Client: The target is a carrier domain-containing protein from Gammaproteobacteria: MTEQYQELVDWVITKKKLPVDFSLDQDLVDSGILDSLFFVEYVLMIQELSGKEIEVGEELLESTRSLTKVKTNFFQ

The starting antibody Fv is: VH: EVQLVQSGRGLVRPGGSLRLSCAASGFTDDGTKFSWVRQGPGMGLEWVSTINVSVGRTYYVDSVKGRFTISRDNSKDTLFLHMTSLRAEDTAVYYCAKILRDFSSGRYSVSWGQGTLVTVSS VL: DIVMTQSPSTLSASVGDRVTITCRASQSINNNLAWYQQKPGKAPKLLMYKASTLETGVPSRFSGSGSGTEFTLTISSLQTDDFATYYCQKSVGSRITFGPGTKVEIK

In silico complex, binder last:
Amino acid sequence: MTEQYQELVDWVITKKKLPVDFSLDQDLVDSGILDSLFFVEYVLMIQELSGKEIEVGEELLESTRSLTKVKTNFFQ
Amino acid sequence: EVQLVQSGRGLVRPGGSLRLSCAASGFTDDGTKFSWVRQGPGMGLEWVSTINVSVGRTYYVDSVKGRFTISRDNSKDTLFLHMTSLRAEDTAVYYCAKILRDFSSGRYSVSWGQGTLVTVSS
Amino acid sequence: DIVMTQSPSTLSASVGDRVTITCRASQSINNNLAWYQQKPGKAPKLLMYKASTLETGVPSRFSGSGSGTEFTLTISSLQTDDFATYYCQKSVGSRITFGPGTKVEIK
């Protein structure tokens, strides 16, 4: 799981042109990094890399708001 | 049409050093990775190393950690594998590979070099 | 690390036979599985990706199936050009680990 999580992080950094040392705890929603178009790709990428199916629902945004939350919820 | 052109063969004694090169394009493309894959005589394919060029992150198979270094020169579109402390079991044909993966479309594309024979022999 | 395995290691078959090769990942990789064909002295050739999507120019007698941890490559009617070694490969992540290979031999 560590390698696949690192790939997710690197992909977000690349797609959103973030610094390589970008904080994993940073809120991606409040910062504007997770716009609606990117969010669809982001969820698909989490599914592909974690091997887990993601339920679309009211908790989805909260479980994915930061890369740390994604690690905790999908890559343990 | 994508061509990866590798260096010629290498012959080296155990404990020696060698640098492989691979001329490639697309080092600046988002999501592009470059890998070295080797195949010993009569053996299967073994992944050796990868560089994610967008972030500069590198990965190695355990058997080569501390001995091999993958790197690049973007100004010359060249991928390198620096090998040190070479052993007989490192004898193989070494392939470079350019890997493109587009998660949105699901497209996966791999371009291979022609291979470079490295022989480590006393 | 995700370990890839294949079975059988060697398979003897005749032209026209249906051939099935299996691949297993130690953890789920969803459909992120590629198959390669390799003939002696040549670089590997990508046959399919995403477990079942044929690369351009690959004959339709090749098919792939599976998801998660178990995958198969099937050749519906073996041809002389198909005697080769076949590798599965984890295509997710930066460690692009290969299976050990399956050699398909005549007879």

Where does it sit?

Consultant: On a mostly helical face of the target, with acidic Glu3, Glu7, Asp10 and Glu48, hydrophobic Trp11, Ile13, Met45 and Leu49, and loop residues Lys17 and Val20. The structures and binding effects here are all computed, not measured. Numbering is sequential along each chain. Antibody residues are labelled heavy or light, and all others are the target's. Each design is built on and compared with the reference, the best design so far.

Client: What do light Val92Lys, Gly93Tyr and Arg95Trp do in CDR-L3?

Consultant: Predicted binding is greatly reduced. Originally, light Val92 rests against Leu49, light Gly93 makes a backbone hydrogen bond to Glu7, and light Arg95 pairs with Glu3. The mutant has no reliable pose, so crowding by the larger side chains is only a guess.

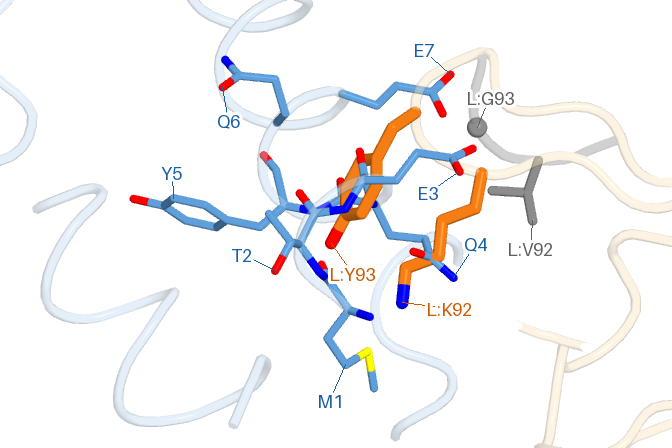
Light Gly93Tyr and Val92Lys overlaid on the earlier pose near Glu3, Gln4 and Glu7, with old side chains gray, new ones orange and target residues blue. These views use one predicted model apiece and draw its polar contacts as dashes; the text goes by what most predictions agree on, which may be fewer bonds.

Client: What about heavy Phe103Tyr with light Gln27Tyr and Val92Ile?

Consultant: This ranks better and becomes the reference. In CDR-H3, heavy Tyr103 keeps the ring against Met45 and Glu48, reaches Leu49 and hydrogen-bonds to Glu7. A hydroxyl plausibly suits this boundary between hydrophobic and acidic surface, though the mutations share the credit. Light Ile92 still touches Leu49, and light Tyr27 has no lasting contact.

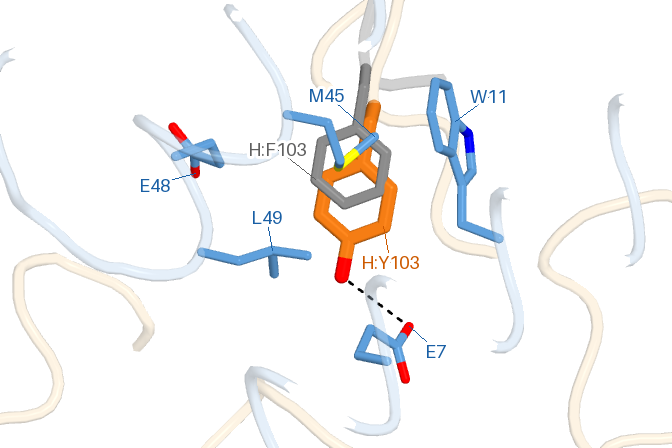
Heavy Phe103Tyr with Glu7, Met45, Glu48 and Leu49.

Client: And heavy Ser54Thr and Val55Pro with light Asn30Phe?

Consultant: A large predicted loss. In CDR-H2, heavy Thr54 stays against Thr14, while heavy Pro55 keeps Asp10 but gives up Ile13. Light Phe30 in CDR-L1 settles against Gln47 and Gly51. The pose shifts and the salt bridge from light Lys90 to Glu3 breaks, perhaps because proline reshapes its loop or the new ring needs room.

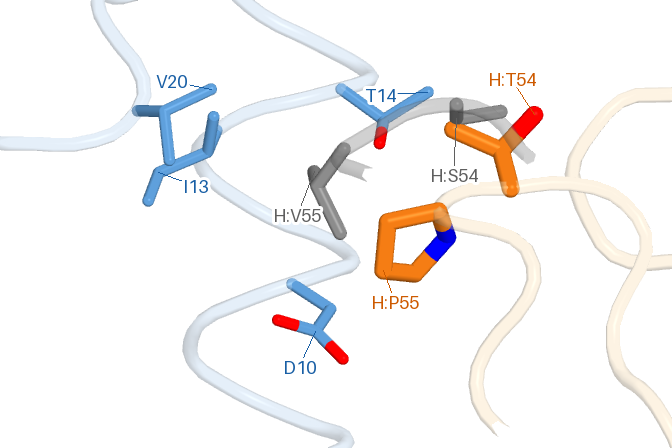
Heavy Val55Pro and Ser54Thr with Asp10, Ile13 and Thr14.

Client: How do heavy Gly31Tyr, light Asn32Tyr and light Ile96Leu fare?

Consultant: They are expected to enhance affinity, and all carry forward. In CDR-H1, heavy Tyr31 lies against Trp11 and Thr14, which glycine leaves untouched. In CDR-L1, light Tyr32 hydrogen-bonds to Glu48, which asparagine only grazes. Light Leu96 stays off the target, so the longer reach of the tyrosines is the likely explanation.

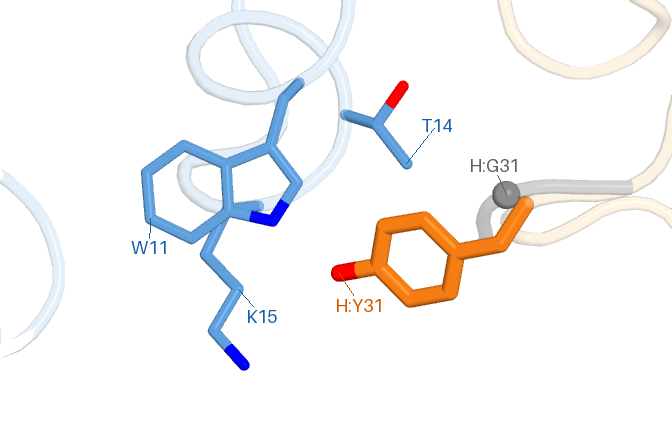
Heavy Gly31Tyr with Trp11, Thr14 and Lys15.

Client: Suppose we take heavy Tyr103Arg with light Tyr27Asp and Arg95Trp?

Consultant: It ranks far worse, with no dependable pose. The mutations remove the heavy Tyr103 ring from Met45 and Leu49 and replace light Arg95 beside Glu3. Arginine may be a poor fit for that hydrophobic patch, but light Arg95Trp appears in both designs lacking a clear pose, so it is also suspect.

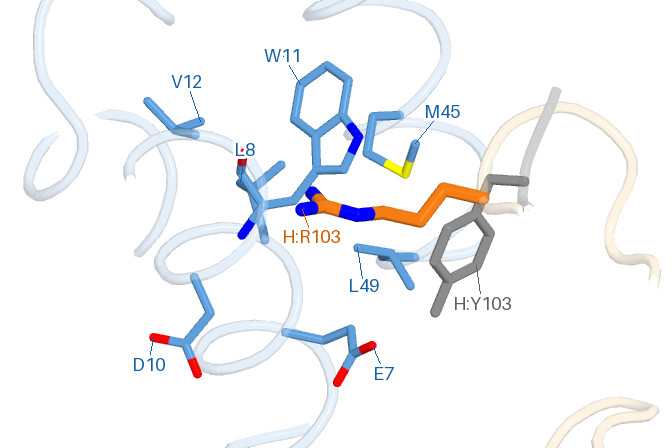
Heavy Tyr103Arg overlaid on the earlier pose near Glu7, Trp11, Met45 and Leu49.

Client: What does light Ser94Arg do alone?

Consultant: It is predicted to bind much worse. The serine only brushes Glu3, whereas the arginine hydrogen-bonds to Gln6 and forms a salt bridge with Asp10. Meanwhile, heavy Arg57 loses Gln6 and light Arg95 loses Glu3. The newcomer may compete with heavy Arg57, which already pairs with Asp10, so an added salt bridge need not help.

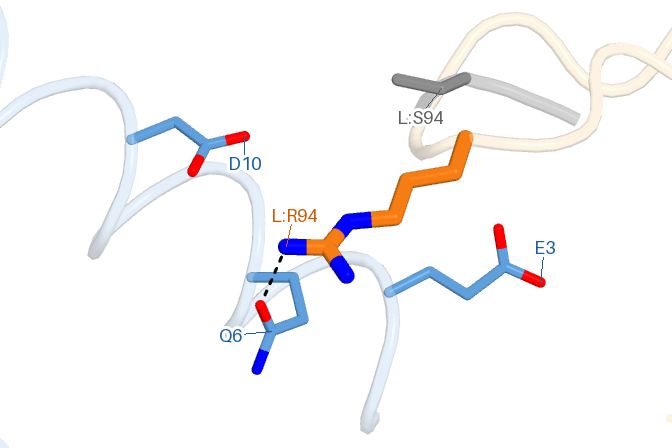
Light Ser94Arg with Glu3, Gln6 and Asp10.

Client: And heavy Ser54Thr and Tyr103Asn with light Lys90Arg?

Consultant: Predicted binding falls sharply. Heavy Asn103 retains only Met45, losing Glu7, Glu48 and Leu49, presumably because it is too small. Heavy Thr54 lacks the serine's hydrogen bond to Thr14. In CDR-L3, light Arg90 keeps the positive charge but loses the salt bridge to Glu3. Any of these could contribute.

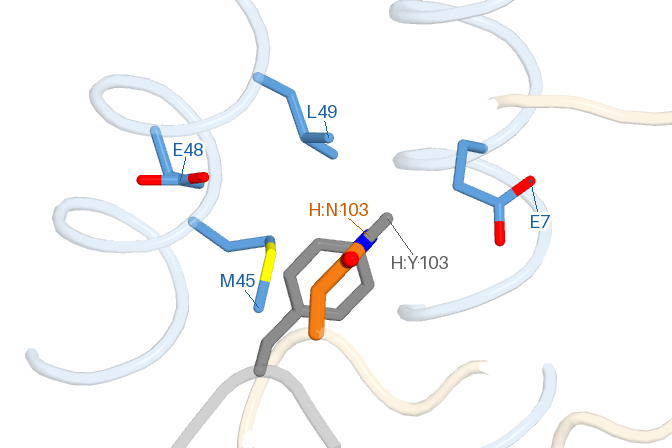
Heavy Tyr103Asn with Glu7, Met45, Glu48 and Leu49.

Client: How about heavy Arg57Leu with light Tyr27Gln and Tyr32Leu?

Consultant: That ranks far worse and adopts a different pose. In CDR-H2, heavy Leu57 touches Asp10 and Trp11 but cannot form arginine's salt bridge. Light Leu32 has no hydroxyl to bond with Glu48. Light Gln27 gains a hydrogen bond to the Met1 backbone, which apparently does not compensate.

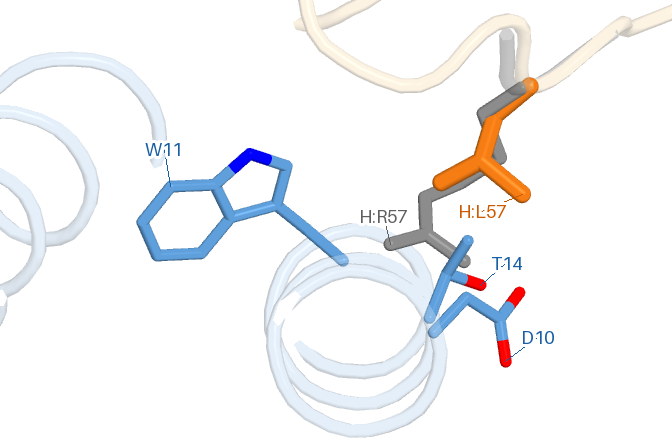
Heavy Arg57Leu near Asp10, Trp11 and Thr14, with the old binder overlaid on the new pose.

Client: And heavy Arg57Leu by itself?

Consultant: It is expected to reduce affinity. The arginine's contact with Gln6 and salt bridge to Asp10 disappear, and leucine finds no stable partner. Light Arg95 also releases Glu3. In this reference, the charge pairing seems useful.

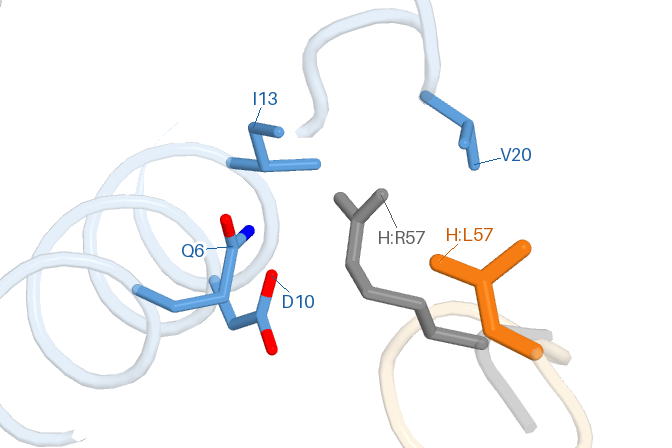
Heavy Arg57Leu with Gln6, Asp10, Ile13 and Val20.

Client: What happens with heavy Arg57Thr plus light Lys90Phe and Ile92Arg?

Consultant: A predicted loss. Heavy Thr57 hydrogen-bonds to Asp10 in place of the salt bridge, and light Phe90 abandons Glu3. Light Arg92 stretches to Glu48, Leu49 and Gly51, but the pose shifts and heavy Tyr103 loses Glu7. The new contacts seem not to repay those lost along the acidic helix.

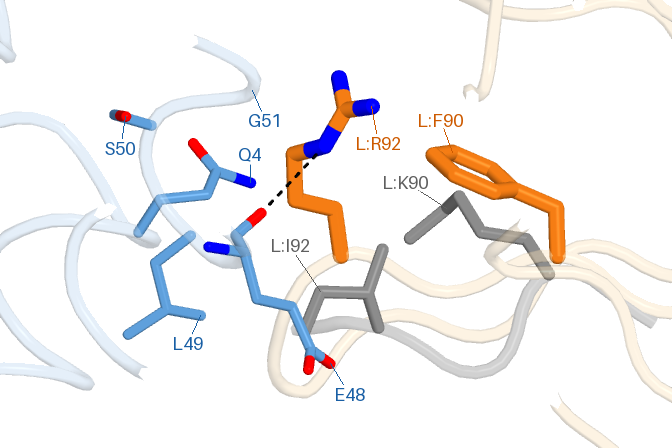
Light Ile92Arg and Lys90Phe near Gln4, Glu48, Leu49 and Gly51, with the old binder overlaid on the new pose.

Client: What about heavy Tyr31His, Arg57Leu and Tyr103Phe?

Consultant: The design ranks worse. In a different pose, heavy His31 leaves Trp11 and Thr14, heavy Leu57 meets Asp10 and Trp11, and heavy Phe103 touches only Gln47. The tyrosines may help hold the orientation, although heavy Arg57Leu is unfavorable here even alone.

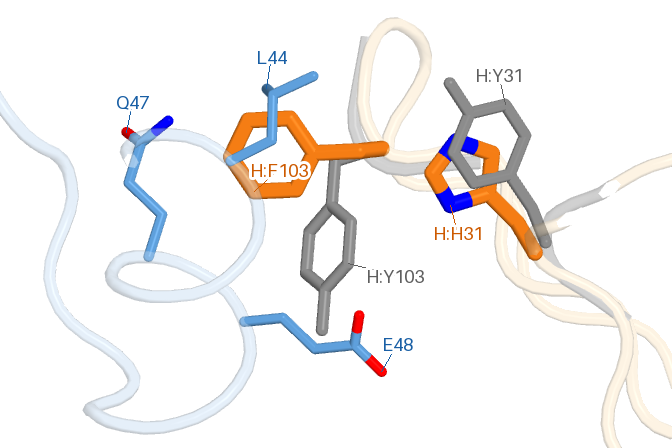
Heavy Tyr103Phe and Tyr31His near Leu44, Gln47 and Glu48, with the old binder overlaid on the new pose.

Client: And heavy Tyr31Gly with the same Arg57Leu and Tyr103Phe?

Consultant: Predicted binding is again reduced. Heavy Gly31 has no side chain for Trp11, and heavy Phe103 keeps only Glu48, with no hydroxyl for Glu7. Heavy Leu57 spreads over Asp10, Trp11 and Thr14, seemingly a poor exchange.

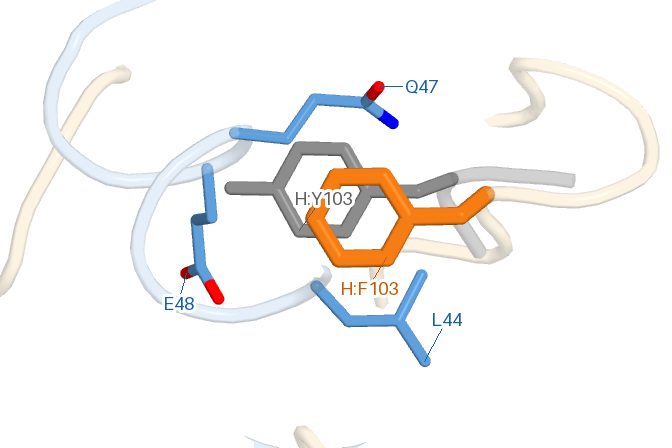
Heavy Tyr103Phe near Leu44, Gln47 and Glu48, with the old binder overlaid on the new pose.

Client: How does heavy Tyr31Asn do with light Gly93Val and Arg95Leu?

Consultant: It is predicted to bind worse. Light Val93 merely skims Glu7, and light Leu95 preserves the arginine's packing and backbone hydrogen bond with Glu3. The clearest change is that heavy Asn31 loses Trp11 and Thr14, suggesting the missing ring matters.

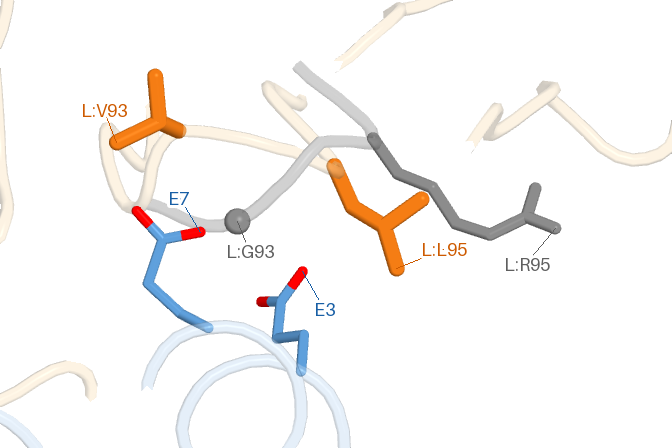
Light Gly93Val and Arg95Leu with Glu3 and Glu7.

Client: And heavy Ser54Glu and Arg57Leu with light Tyr27Gln?

Consultant: A predicted gain, making this the reference. Heavy Glu54 stays against Thr14 and trades serine's hydrogen bond for a salt bridge with Lys17. Heavy Leu57 now lies on Asp10 and Val20, heavy Tyr31 bonds to Glu7, and light Gln27 stays clear of the target. Since leucine alone ranks worse, the new charge pair may be what positions it usefully, though no design isolates that.

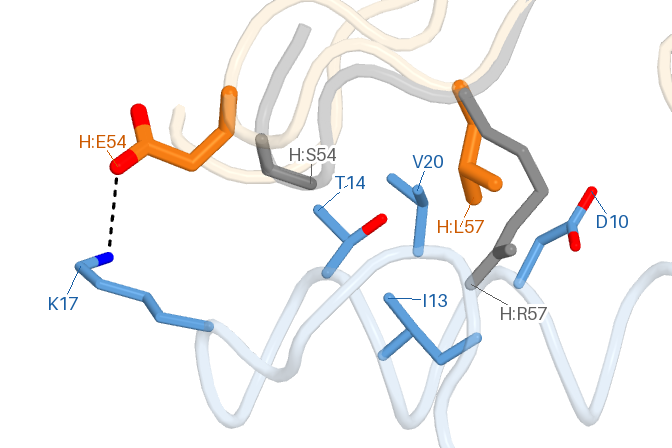
Heavy Arg57Leu and Ser54Glu near Asp10, Thr14, Lys17 and Val20, with the old binder overlaid on the new pose.

Client: What do heavy Asp30Gln and Tyr31Arg do with light Ser28His?

Consultant: They are expected to reduce affinity. Heavy Arg31 turns to Met45, giving up Glu7, Trp11 and Thr14, and heavy Gln30 loses the aspartate's faint contact with Thr14. In CDR-L1, light His28 drops a backbone hydrogen bond to Gln4. Positive charge appears no substitute for the heavy Tyr31 ring.

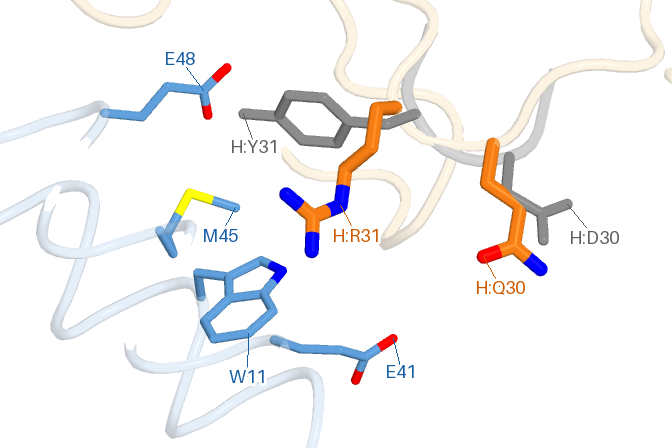
Heavy Tyr31Arg and Asp30Gln near Trp11, Glu41 and Met45, with the old binder overlaid on the new pose.

Client: What about heavy Asn52Ile alone?

Consultant: Predicted binding is improved, and the mutation joins the reference. In CDR-H2, asparagine hardly reaches Asp10 and Thr14, while isoleucine sits against both. Its branched, nonpolar side chain probably fills a gap along the helix, outweighing the contact heavy Val55 loses with Ile13.

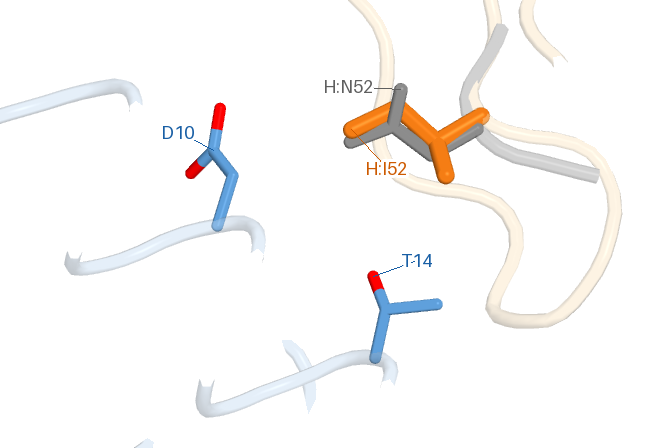
Heavy Asn52Ile with Asp10 and Thr14.

Client: And heavy Tyr31His and Leu57His with light Tyr32Arg?

Consultant: This ranks far worse. Heavy His31 loses the stretch from Glu7 to Thr14. Heavy His57 bonds to Thr14 but leaves Ile13 and Val20, and light Arg32 exchanges Glu48 and Leu49 for Gly51 and a salt bridge to Glu53. The pose shifts, taking heavy Ile52 off Asp10 and Thr14. The new polar contacts apparently cannot replace that packing.

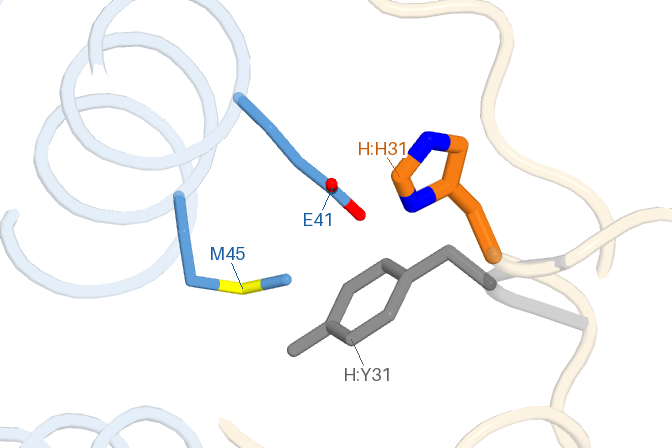
Heavy Tyr31His near Glu41 and Met45, with the old binder overlaid on the new pose.

Client: Which design is best overall?

Consultant: The reference with heavy Asn52Ile, which ranks far better than the start and has a confidently predicted interface. It carries heavy Gly31Tyr, Asn52Ile, Ser54Glu, Arg57Leu and Phe103Tyr, plus light Asn32Tyr, Val92Ile and Ile96Leu.

Its sequence is: VH: EVQLVQSGRGLVRPGGSLRLSCAASGFTDDYTKFSWVRQGPGMGLEWVSTIIVEVGLTYYVDSVKGRFTISRDNSKDTLFLHMTSLRAEDTAVYYCAKILRDYSSGRYSVSWGQGTLVTVSS VL: DIVMTQSPSTLSASVGDRVTITCRASQSINNYLAWYQQKPGKAPKLLMYKASTLETGVPSRFSGSGSGTEFTLTISSLQTDDFATYYCQKSIGSRLTFGPGTKVEIK

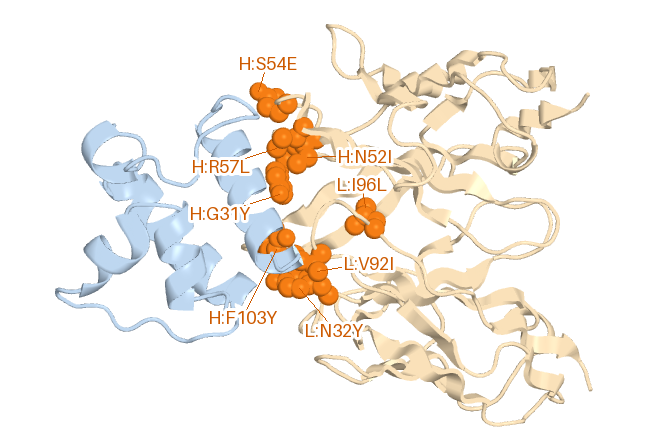
The final complex, with the target pale blue, the binder pale orange and side chains that differ from the start as orange spheres.

Client: So what does this target want?

Consultant: The predictions favor tyrosines that both pack and hydrogen-bond: heavy 31 across Glu7, Trp11 and Thr14, heavy 103 between Glu7, Met45 and Leu49, and light 32 at Glu48. They favor isoleucine at heavy 52, and leucine at heavy 57 when glutamate at heavy 54 pairs with Lys17. Heavy Lys33 and light Lys90 supply salt bridges to Glu7 and Glu3, beside the packing of light Ile92.

They disfavor designs that replace those tyrosines or put bulky residues at light 93 to 95, though most such evidence comes from combined mutations. Avoid adding arginine simply because the face is acidic: a new salt bridge can cost more in existing contacts than it returns.